Biochemist: The target is quinol monooxygenase from Oxalobacteraceae: MLVFSVTLTAKPDAGPALIELAAMLAPLSRAEPGCIRYDFLQSPHTPNKFVFFELWKSRADLDEHFQTSHFKTLAEQLPALIDGEAEAVSYETEGPKPGF

The starting antibody Fv, numbered sequentially along each chain, is: VH: EVQLLESGGGLVQPGGSLRLSCAASGFTFSSYVLSWVRQAPGKGLEWVSSIMGEIGPIYYADSVKGRFTISRDNSKNTLYLQMNSLRAEDTAVYYCARLFWFFRSPTETDAVWGQGTTVTVSS VL: QAVLTQPASLSASPGASASLTCTLRSGIEVEYYNIYWYQQKPGSPPQYLLRYYSDSKKQQGSGVPSRFSGSKDASANAGILLISGLQSEDEADYYCMINGVINYVFGGGTKLTVL

Predicted complex (target, then binder):
């Protein structure tokens, strides 16, 4: 299983538009057969900081996600909404286990 | 030291095939987007193709789509370009490059280019 | 219409400054992109110079002299490479690049001549 984490900084006043875009596209990502989890999160202390937190069955499933029209729509609109670059990291994992 | 070393260029007839290789060293190969960029004699740089993960999404310029196949072997730190149905306009120096991706890795520093390998397509 | 447009050539004297422009096609806003710059000397591969997004979000390539700097002209929809204190070794071809998520686009290049 693969954790994929993308950190974004929204441009001033672009937070609401970014939230609306993610709210429209996230359900399409969750419907993908390889998607286990797909969350769009906002920092309460840094309101222009956002994270996509994603869990995929495999790297191949994440790569299929990058080919979808909803990913391409997000990717095309993102430069107008974020300040600078998006930071992305991935982690290989055996999957979710009890937190204790 | 980060290095990219291309090989496999040569002279080939139109309609022929050629396979380019790019040996990488000095960085975690599997963590980076890798690209082929070409430059025809006396012309500018033209992006050809990129491969974004171990099995990951592959993108091609329209001019080569359906004829060229990019691949990587992370166990050998090697990038490949299989070129089929070659045309005279494919004549160029082919560079292997580690370019900045839109979704940056926190370990990414500089863009890196290989020395290039020359492909000549002529009858 | 080309996505990135650079003038084919530019000449300047040693010690002067050269301002190299990279104009984005209408409908693509320079404000939204990092502008990457590469130098290429005859017979050599391109070399990374710098990237510029904003004054707070920029990066100088390793070993690149501080006389190379990036900026943007939003009214012209252009990225700018400024080379101050021109030296004869700055005579080269200069390429701009932008990256989308799924592709890379290069400008046509500017040949800088230092007379």
């Amino acid at each position: 299983m693969l954790v994929f984490s993308v950190t974004l900084t929204a441009k001033p006043d672009a937070g609401p538009a970014l939230i609306e875009l993610a709210a429209m596209l996230a359900p399409l990502s969750r419907a993908e057969p390889g998607c286990i989890r797909y969350d769009f999160l906002q920092s309460p202390h840094t309101p222009n900081k956002f994270v996509f937190f994603e869990l995929w069955k495999s790297r191949a499933d994440l790569d299929e996600h990058f080919q979808t029209s909803h990913f391409k729509t997000l990717a095309e609109q993102l430069p107008a909404l974020i300040d600078g670059e998006a930071e992305a990291v991935s982690y290989e994992t055996e999957g979710p286990k009890p937190g204790f | 030291e980060v290095q990219l070393l291309e090989s496999g260029g040569g002279l080939v007839q139109p309609g022929g095939s050629l396979r380019l290789s790019c040996a990488a060293s000095g960085f975690t190969f599997s963590s980076y987007v890798l690209s082929w960029v070409r430059q025809a004699p006396g012309k500018g740089l033209e992006w050809v193709s990129s491969i974004m993960g171990e099995i990951g999404p592959i993108y091609y310029a329209d001019s080569v789509k359906g004829r060229f196949t990019i691949s990587r072997d992370n166990s050998k730190n090697t990038l490949y370009l299989q070129m089929n149905s070659l045309r005279a306009e494919d004549t160029a120096v082919y560079y292997c490059a580690r370019l900045f991706w839109f979704f940056r890795s926190p370990t990414e520093t500089d863009a890196v280019w290989g020395q290039g390998t020359t492909v000549t397509v002529s009858s | 219409q080309a996505v990135l447009t650079q003038p084919a050539s530019l000449s300047a004297s040693p010690g002067a400054s050269a301002s190299l422009t990279c104009t984005l096609r209408s409908g693509i806003e320079v404000e939204y992109y990092n502008i990457y710059w590469y130098q290429q000397k005859p017979g050599s591969p391109p070399q990374y110079l710098l990237r510029y997004y904003s004054d707070s979000k920029k990066q100088q390539g390793s070993g690149v002299p501080s006389r190379f700097s990036g900026s943007k002209d939003a009214s012209a929809n252009a990225g700018i490479l400024l080379i101050s204190g021109l030296q004869s070794e700055d005579e080269a071809d200069y390429y701009c690049m932008i990256n989308g998520v799924i592709n890379y686009v290069f400008g046509g290049g500017t040949k800088l001549t230092v007379l």

Structural biologist: Every structure and binding outcome discussed here is a computational prediction, not a measurement.

Biochemist: What does VH P57A do?

Structural biologist: The mutant ranks about level with the parent, which is kept. The proline, in CDR-H2, rests against target D63, F66 and Q67, whereas alanine reaches only F66. That suggests the proline's wider contact adds little in this setting.

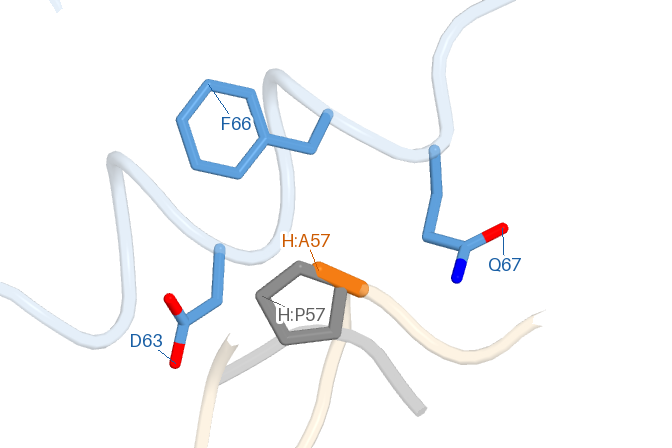
VH P57A is shown with the old side chain in gray, the new one in orange, and target D63, F66 and Q67 in blue. Throughout, dashed lines are the polar contacts of just the one model drawn; the description keeps to bonds found in a majority of the models.

Biochemist: How about VH F103L/VL Y53K?

Structural biologist: Predicted affinity decreases. VH F103, in CDR-H3, sits against a hydrophobic patch formed by target V6, F71, L78 and A86. VL Y53, in CDR-L2, hydrogen-bonds to target K11 and the backbone of I82 and G84, and lies against D83 and G84. The mutant cannot be placed reliably on the target. Leucine may underfill the patch, or lysine may be repelled by target K11, but the effects cannot be separated.

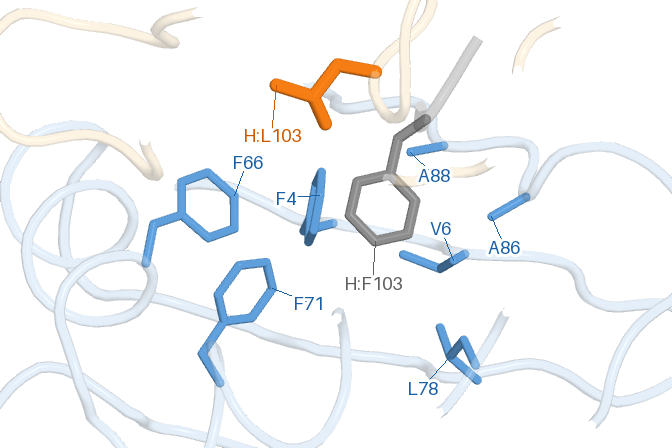
VH F103L is shown among target residues including V6, F71, L78 and A86.

Biochemist: And VH Y59L/VL V101L?

Structural biologist: That ranks far lower. In the parent, VH Y59 of CDR-H2 touches and hydrogen-bonds to target Q67, while VL V101 of CDR-L3 meets target F71 and A75. Leucine lacks tyrosine's hydroxyl and is bulkier than valine, so either substitution could be responsible. There is no dependable model of the new contacts.

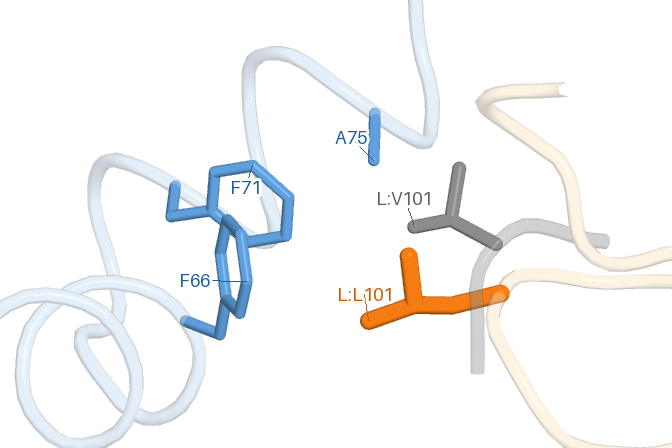
VL V101L appears beside target F66, F71 and A75.

Biochemist: What happens with VL K57E/V101A?

Structural biologist: The modelled interface deteriorates sharply, leaving no trustworthy binding arrangement. VL K57, in CDR-L2, forms a salt bridge with target D83 and hydrogen-bonds to its backbone. Glutamate would set negative charge against negative charge, while alanine at VL 101 would offer less surface to target F71 and A75. Both are plausible costs.

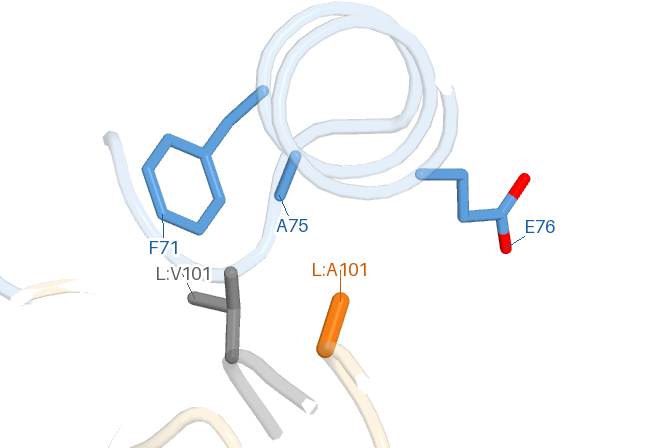
VL V101A is drawn with target F71, A75 and E76.

Biochemist: What about VH I55G/P57L?

Structural biologist: Predicted affinity decreases greatly. In CDR-H2, VH I55 only grazes target D63, and VH P57 lies against target D63, F66 and Q67. Adding glycine while removing proline may loosen the loop, though the mutant's placement is too uncertain to show this.

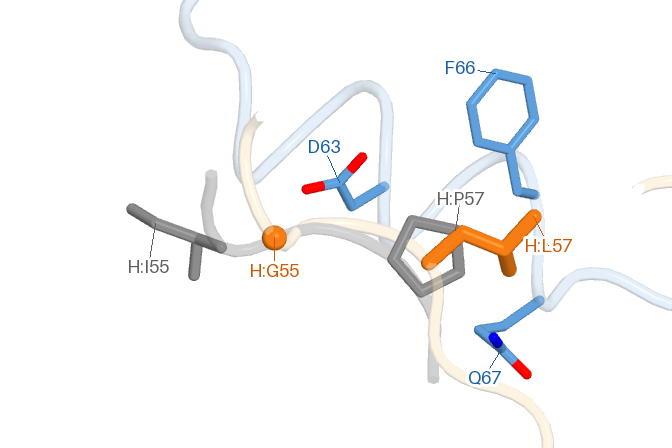
VH I55G/P57L is overlaid on the parent's pose, near target D63, F66 and Q67.

Biochemist: How does VH R104H/VL K57N compare?

Structural biologist: It ranks much lower, and its contacts cannot be assigned with confidence. VH R104, in CDR-H3, makes a salt bridge with target E85, and its backbone hydrogen-bonds to that of target A86 and A88. VL K57 pairs with target D83. Histidine is mostly neutral and asparagine is uncharged, so the pair probably weakens the attraction to this acidic stretch.

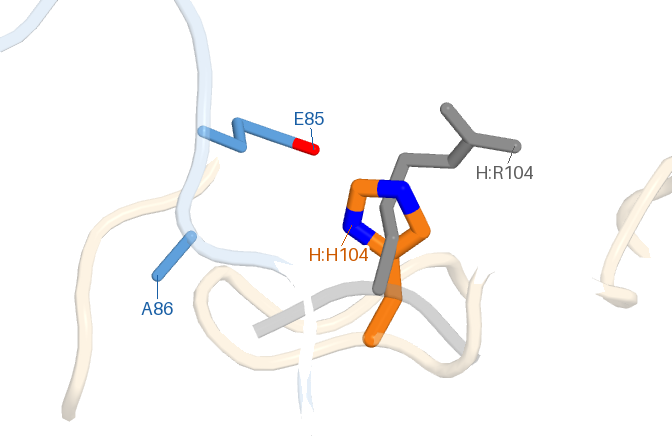
VH R104H is shown next to target E85 and A86.

Biochemist: What does VL I102L give?

Structural biologist: The modelled interface improves, and this mutant becomes the parent. Isoleucine at this CDR-L3 position has no consistent contact, but leucine, which branches farther from the backbone, reaches A75 on a target helix. Elsewhere, VH I55 gains contact with target E64 and a backbone hydrogen bond to Q67. Meanwhile VH F103 loses target F71, VL Y32 loses target P79, and VL Y53 loses its hydrogen bond to target K11. The benefit may therefore reflect a broader resettling as well as the new nonpolar contact.

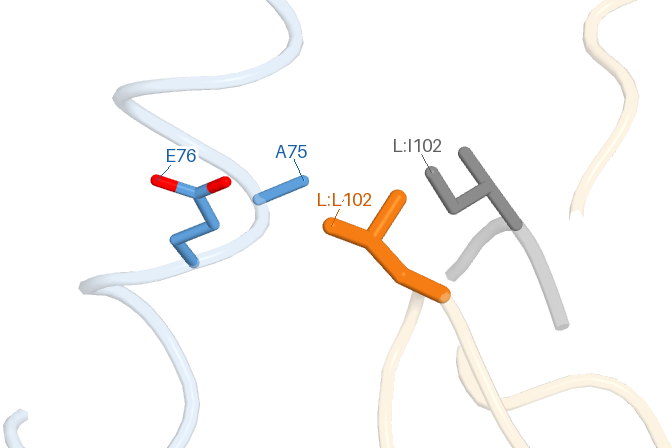
VL I102L appears with target A75 and E76.

Biochemist: And VH R104N?

Structural biologist: There is a large decrease in predicted affinity, with no reliable placement. Asparagine could in principle keep the backbone hydrogen bonds to target A86 and A88, but it cannot replace the salt bridge to E85. As a single substitution, it points to the arginine side chain itself as important.

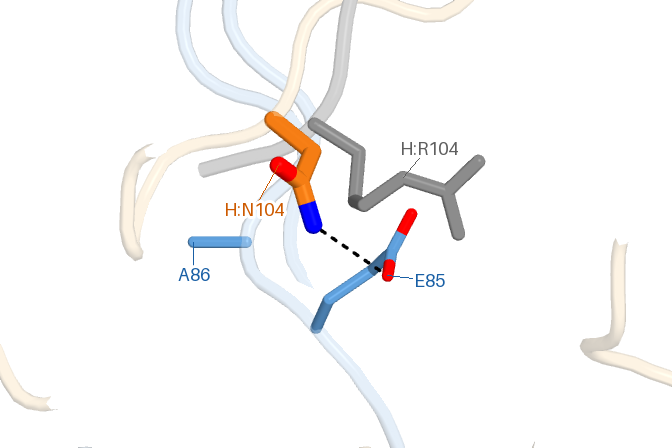
VH R104N is drawn beside target E85 and A86.

Biochemist: What is the effect of VL R51K?

Structural biologist: Predicted affinity is essentially unchanged, so the parent keeps arginine. Either residue at this framework position forms a salt bridge with target E85, suggesting that a positive charge suffices. The contacts lost on adding VL I102L return, and VH I55 leaves target E64, with no clear net benefit.

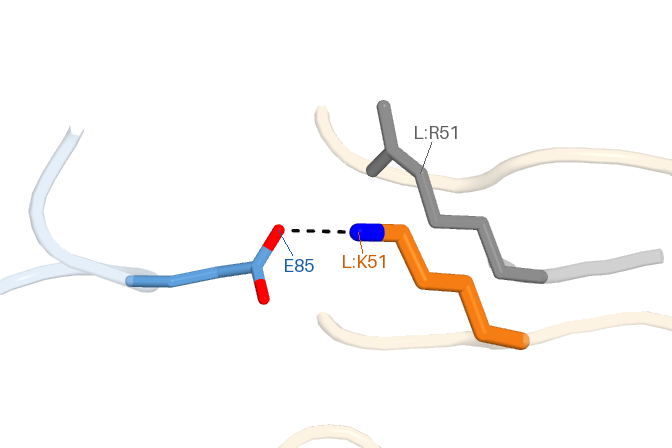
VL R51K is shown with target E85.

Biochemist: How does VH R104F fare?

Structural biologist: Far lower in rank than the parent. The prediction settles on no convincing complex. Phenylalanine is large but offers target E85 neither charge nor side-chain hydrogen bonds, so bulk alone seems no substitute for arginine.

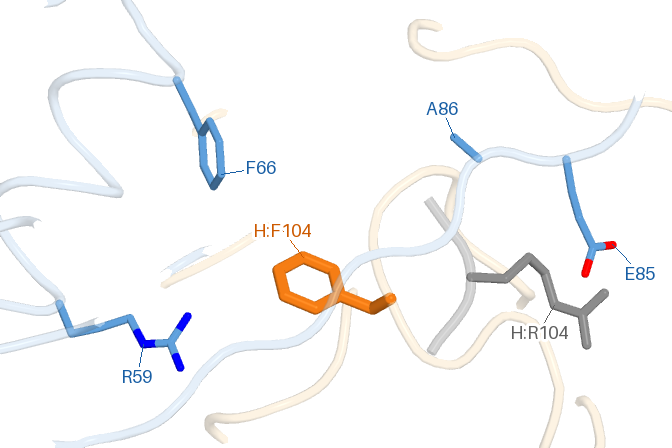
VH R104F is superimposed on the parent's pose, with target R59, F66, E85 and A86.

Biochemist: And VH F103E?

Structural biologist: The modelled interface deteriorates severely. The parent's ring nestles against target V6, L78 and A86. The mutant's contacts are uncertain, but burying a carboxylate among those nonpolar side chains would probably strip away its water without supplying a partner.

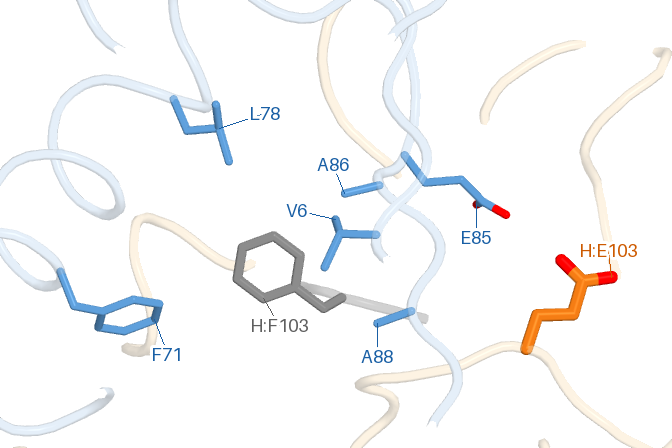
VH F103E is laid onto the parent's pose, near target V6, F71, L78 and A86.

Biochemist: What does VH P57A do in the current parent?

Structural biologist: Here it ranks higher and is carried forward. Proline and alanine both contact just target F66, so the contacts do not explain the gain. Alanine may let the loop relax. Since the same substitution was neutral before VL I102L, its value appears to depend on the background.

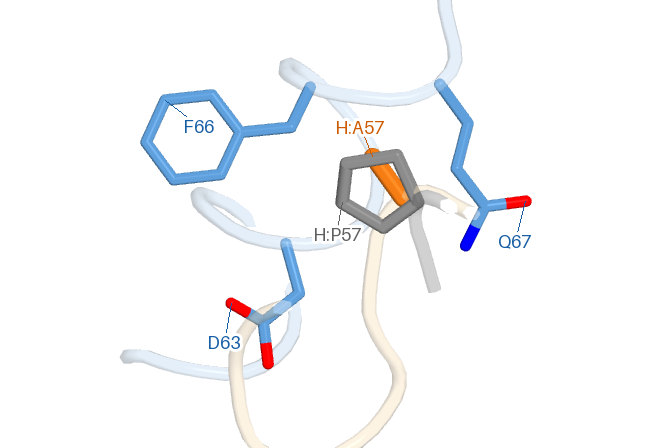
VH P57A appears alongside target D63, F66 and Q67.

Biochemist: What about VH F103Y?

Structural biologist: Predicted affinity decreases steeply. Phenylalanine now touches target V6, L78, A86 and A88, while the tyrosine mutant has no well-defined position on the target. Only a hydroxyl is added, so I infer that the patch tolerates extra polarity or length poorly. An aversion to polarity would also fit the glutamate result.

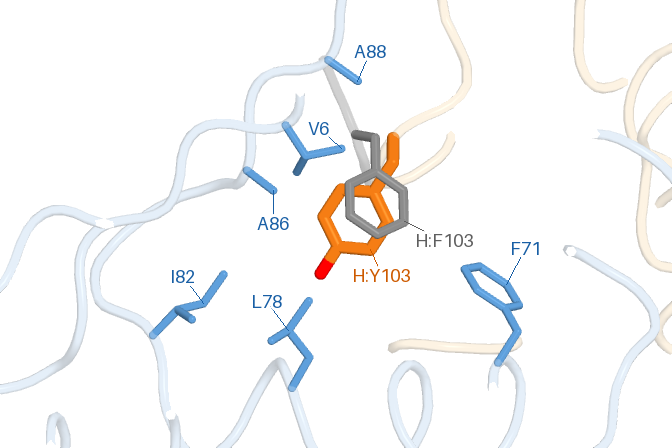
VH F103Y is overlaid on the parent's pose, among target V6, L78, A86 and A88.

Biochemist: How does VH G53R/Y59F turn out?

Structural biologist: The mutant ranks lower. VH G53, in CDR-H2, only brushes target D63, and arginine there brings a positive charge close to target R59. VH Y59 has marginal contact with target F66, F71 and K72, and phenylalanine is similarly marginal against F66 and Q67. Repulsion is a reasonable explanation, although the missing hydroxyl could contribute.

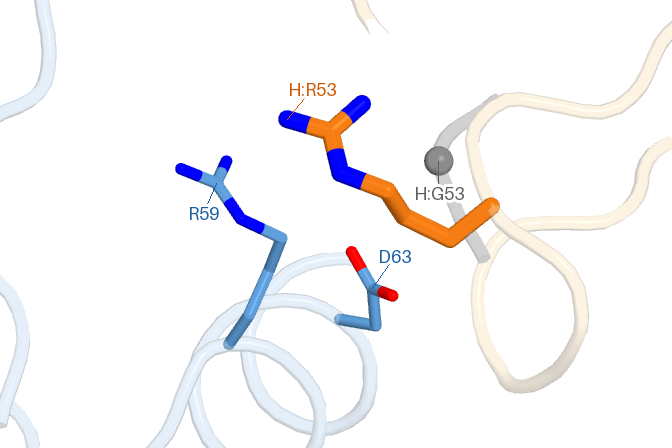
VH G53R is drawn with target R59 and D63.

Biochemist: And VL V101L on its own?

Structural biologist: The modelled interface deteriorates greatly. Valine contacts target A75, while leucine spreads across F71, K72 and A75. VH F103 also gains target F71, and VL Y32 gains target P79 and A80. However, VH A57 loses target F66, and VH F102 loses target I82 and A86. The larger side chain may shift the antibody away from a better fit, so added local contact need not help.

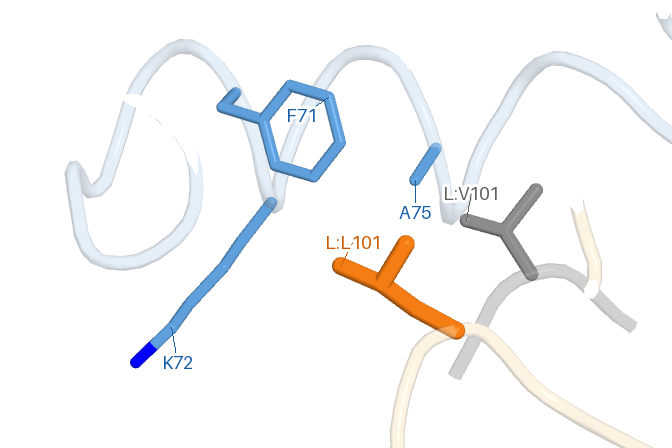
VL V101L is shown against target F71, K72 and A75.

Biochemist: What comes of VH E54Q/VL Y32Q?

Structural biologist: A decrease in predicted affinity. In CDR-H2, VH E54 hardly reaches target D63, whereas glutamine contacts target R59 and makes a backbone hydrogen bond to D63. In CDR-L1, VL Y32 covers target K11, P12 and D83, but glutamine keeps only K11. Losing the aromatic surface may outweigh the VH contacts gained, though neither substitution is examined alone.

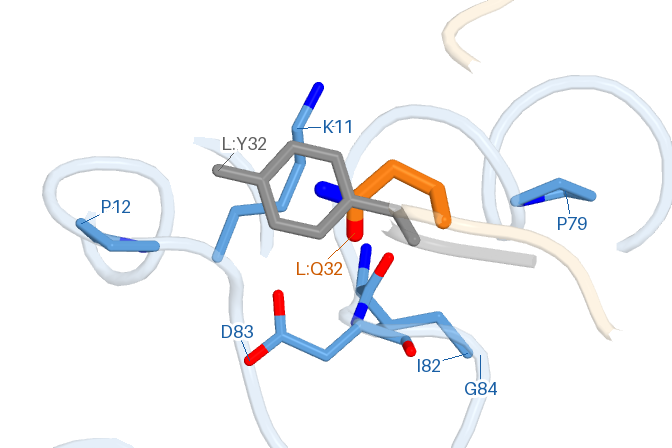
VL Y32Q appears near target residues including K11, P12 and D83.

Biochemist: What about VH I58S/VL Y33L?

Structural biologist: Predicted affinity increases, and both substitutions are kept. Neither isoleucine nor serine at VH 58, in CDR-H2, holds a steady contact. VL Y33, in CDR-L1, just skims target P79, and leucine makes no lasting contact. The contacts do not account for the gain, and neither substitution can take individual credit.

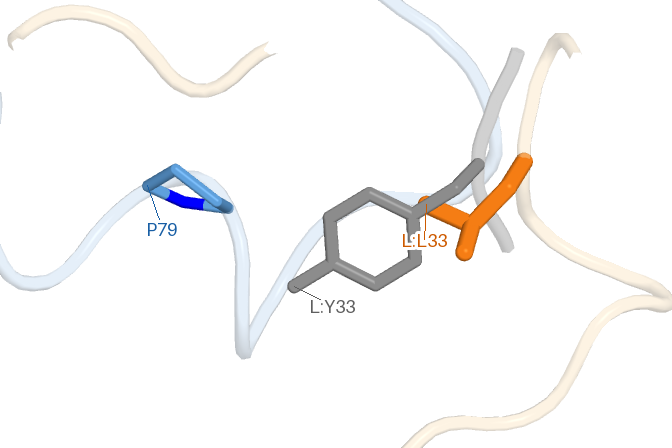
VL Y33L is shown with target P79.

Biochemist: Which design ranks highest overall?

Structural biologist: That last mutant, which carries VH P57A/I58S and VL Y33L/I102L. It ranks far higher than the start, and its interface is predicted with confidence. Its sequence is: VH: EVQLLESGGGLVQPGGSLRLSCAASGFTFSSYVLSWVRQAPGKGLEWVSSIMGEIGASYYADSVKGRFTISRDNSKNTLYLQMNSLRAEDTAVYYCARLFWFFRSPTETDAVWGQGTTVTVSS VL: QAVLTQPASLSASPGASASLTCTLRSGIEVEYLNIYWYQQKPGSPPQYLLRYYSDSKKQQGSGVPSRFSGSKDASANAGILLISGLQSEDEADYYCMINGVLNYVFGGGTKLTVL

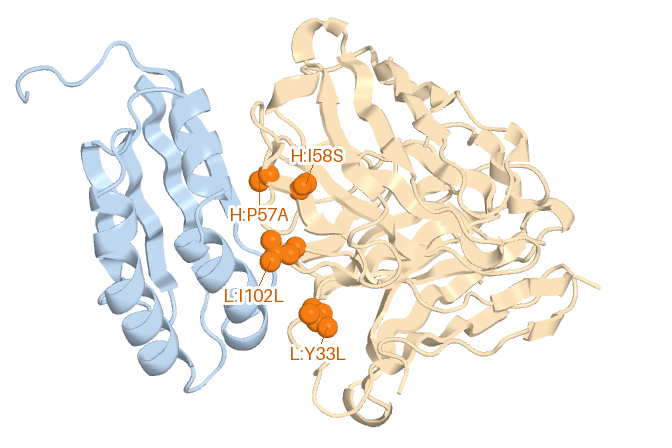
The whole final complex is shown with the target in pale blue, the binder in pale orange, and side chains that differ from the start as orange spheres.

Biochemist: So what does this target want from a binder?

Structural biologist: The predictions favor a CDR-H3 that combines nonpolar packing with charge and backbone pairing. They prefer phenylalanine at VH 103 against target V6, F71, L78 and A86, with VH F102 alongside on target L78, P79 and I82. Arginine at VH 104 pairs with target E85 while its backbone bonds to A86 and A88, and VH P106 rests on target E87 and V89.

Around that core, the best model places VL Y32 and Y53 on the target loop containing D83 and G84, and VL Y36 and N99 hydrogen-bond to target E85. Either arginine or lysine serves at VL 51. Near target A75, the predictions favor a compact valine at VL 101 and leucine at VL 102. With that leucine present, alanine is preferred at VH 57, beside target F66.

They argue against polar or charged groups at VH 103, replacing arginine at VH 104, and enlarging VL 101 to leucine. More tentatively, because the evidence comes from paired substitutions, they discourage placing positive charge near target R59, removing it at VL 57, or giving up the aromatic rings at VL 32 and 53.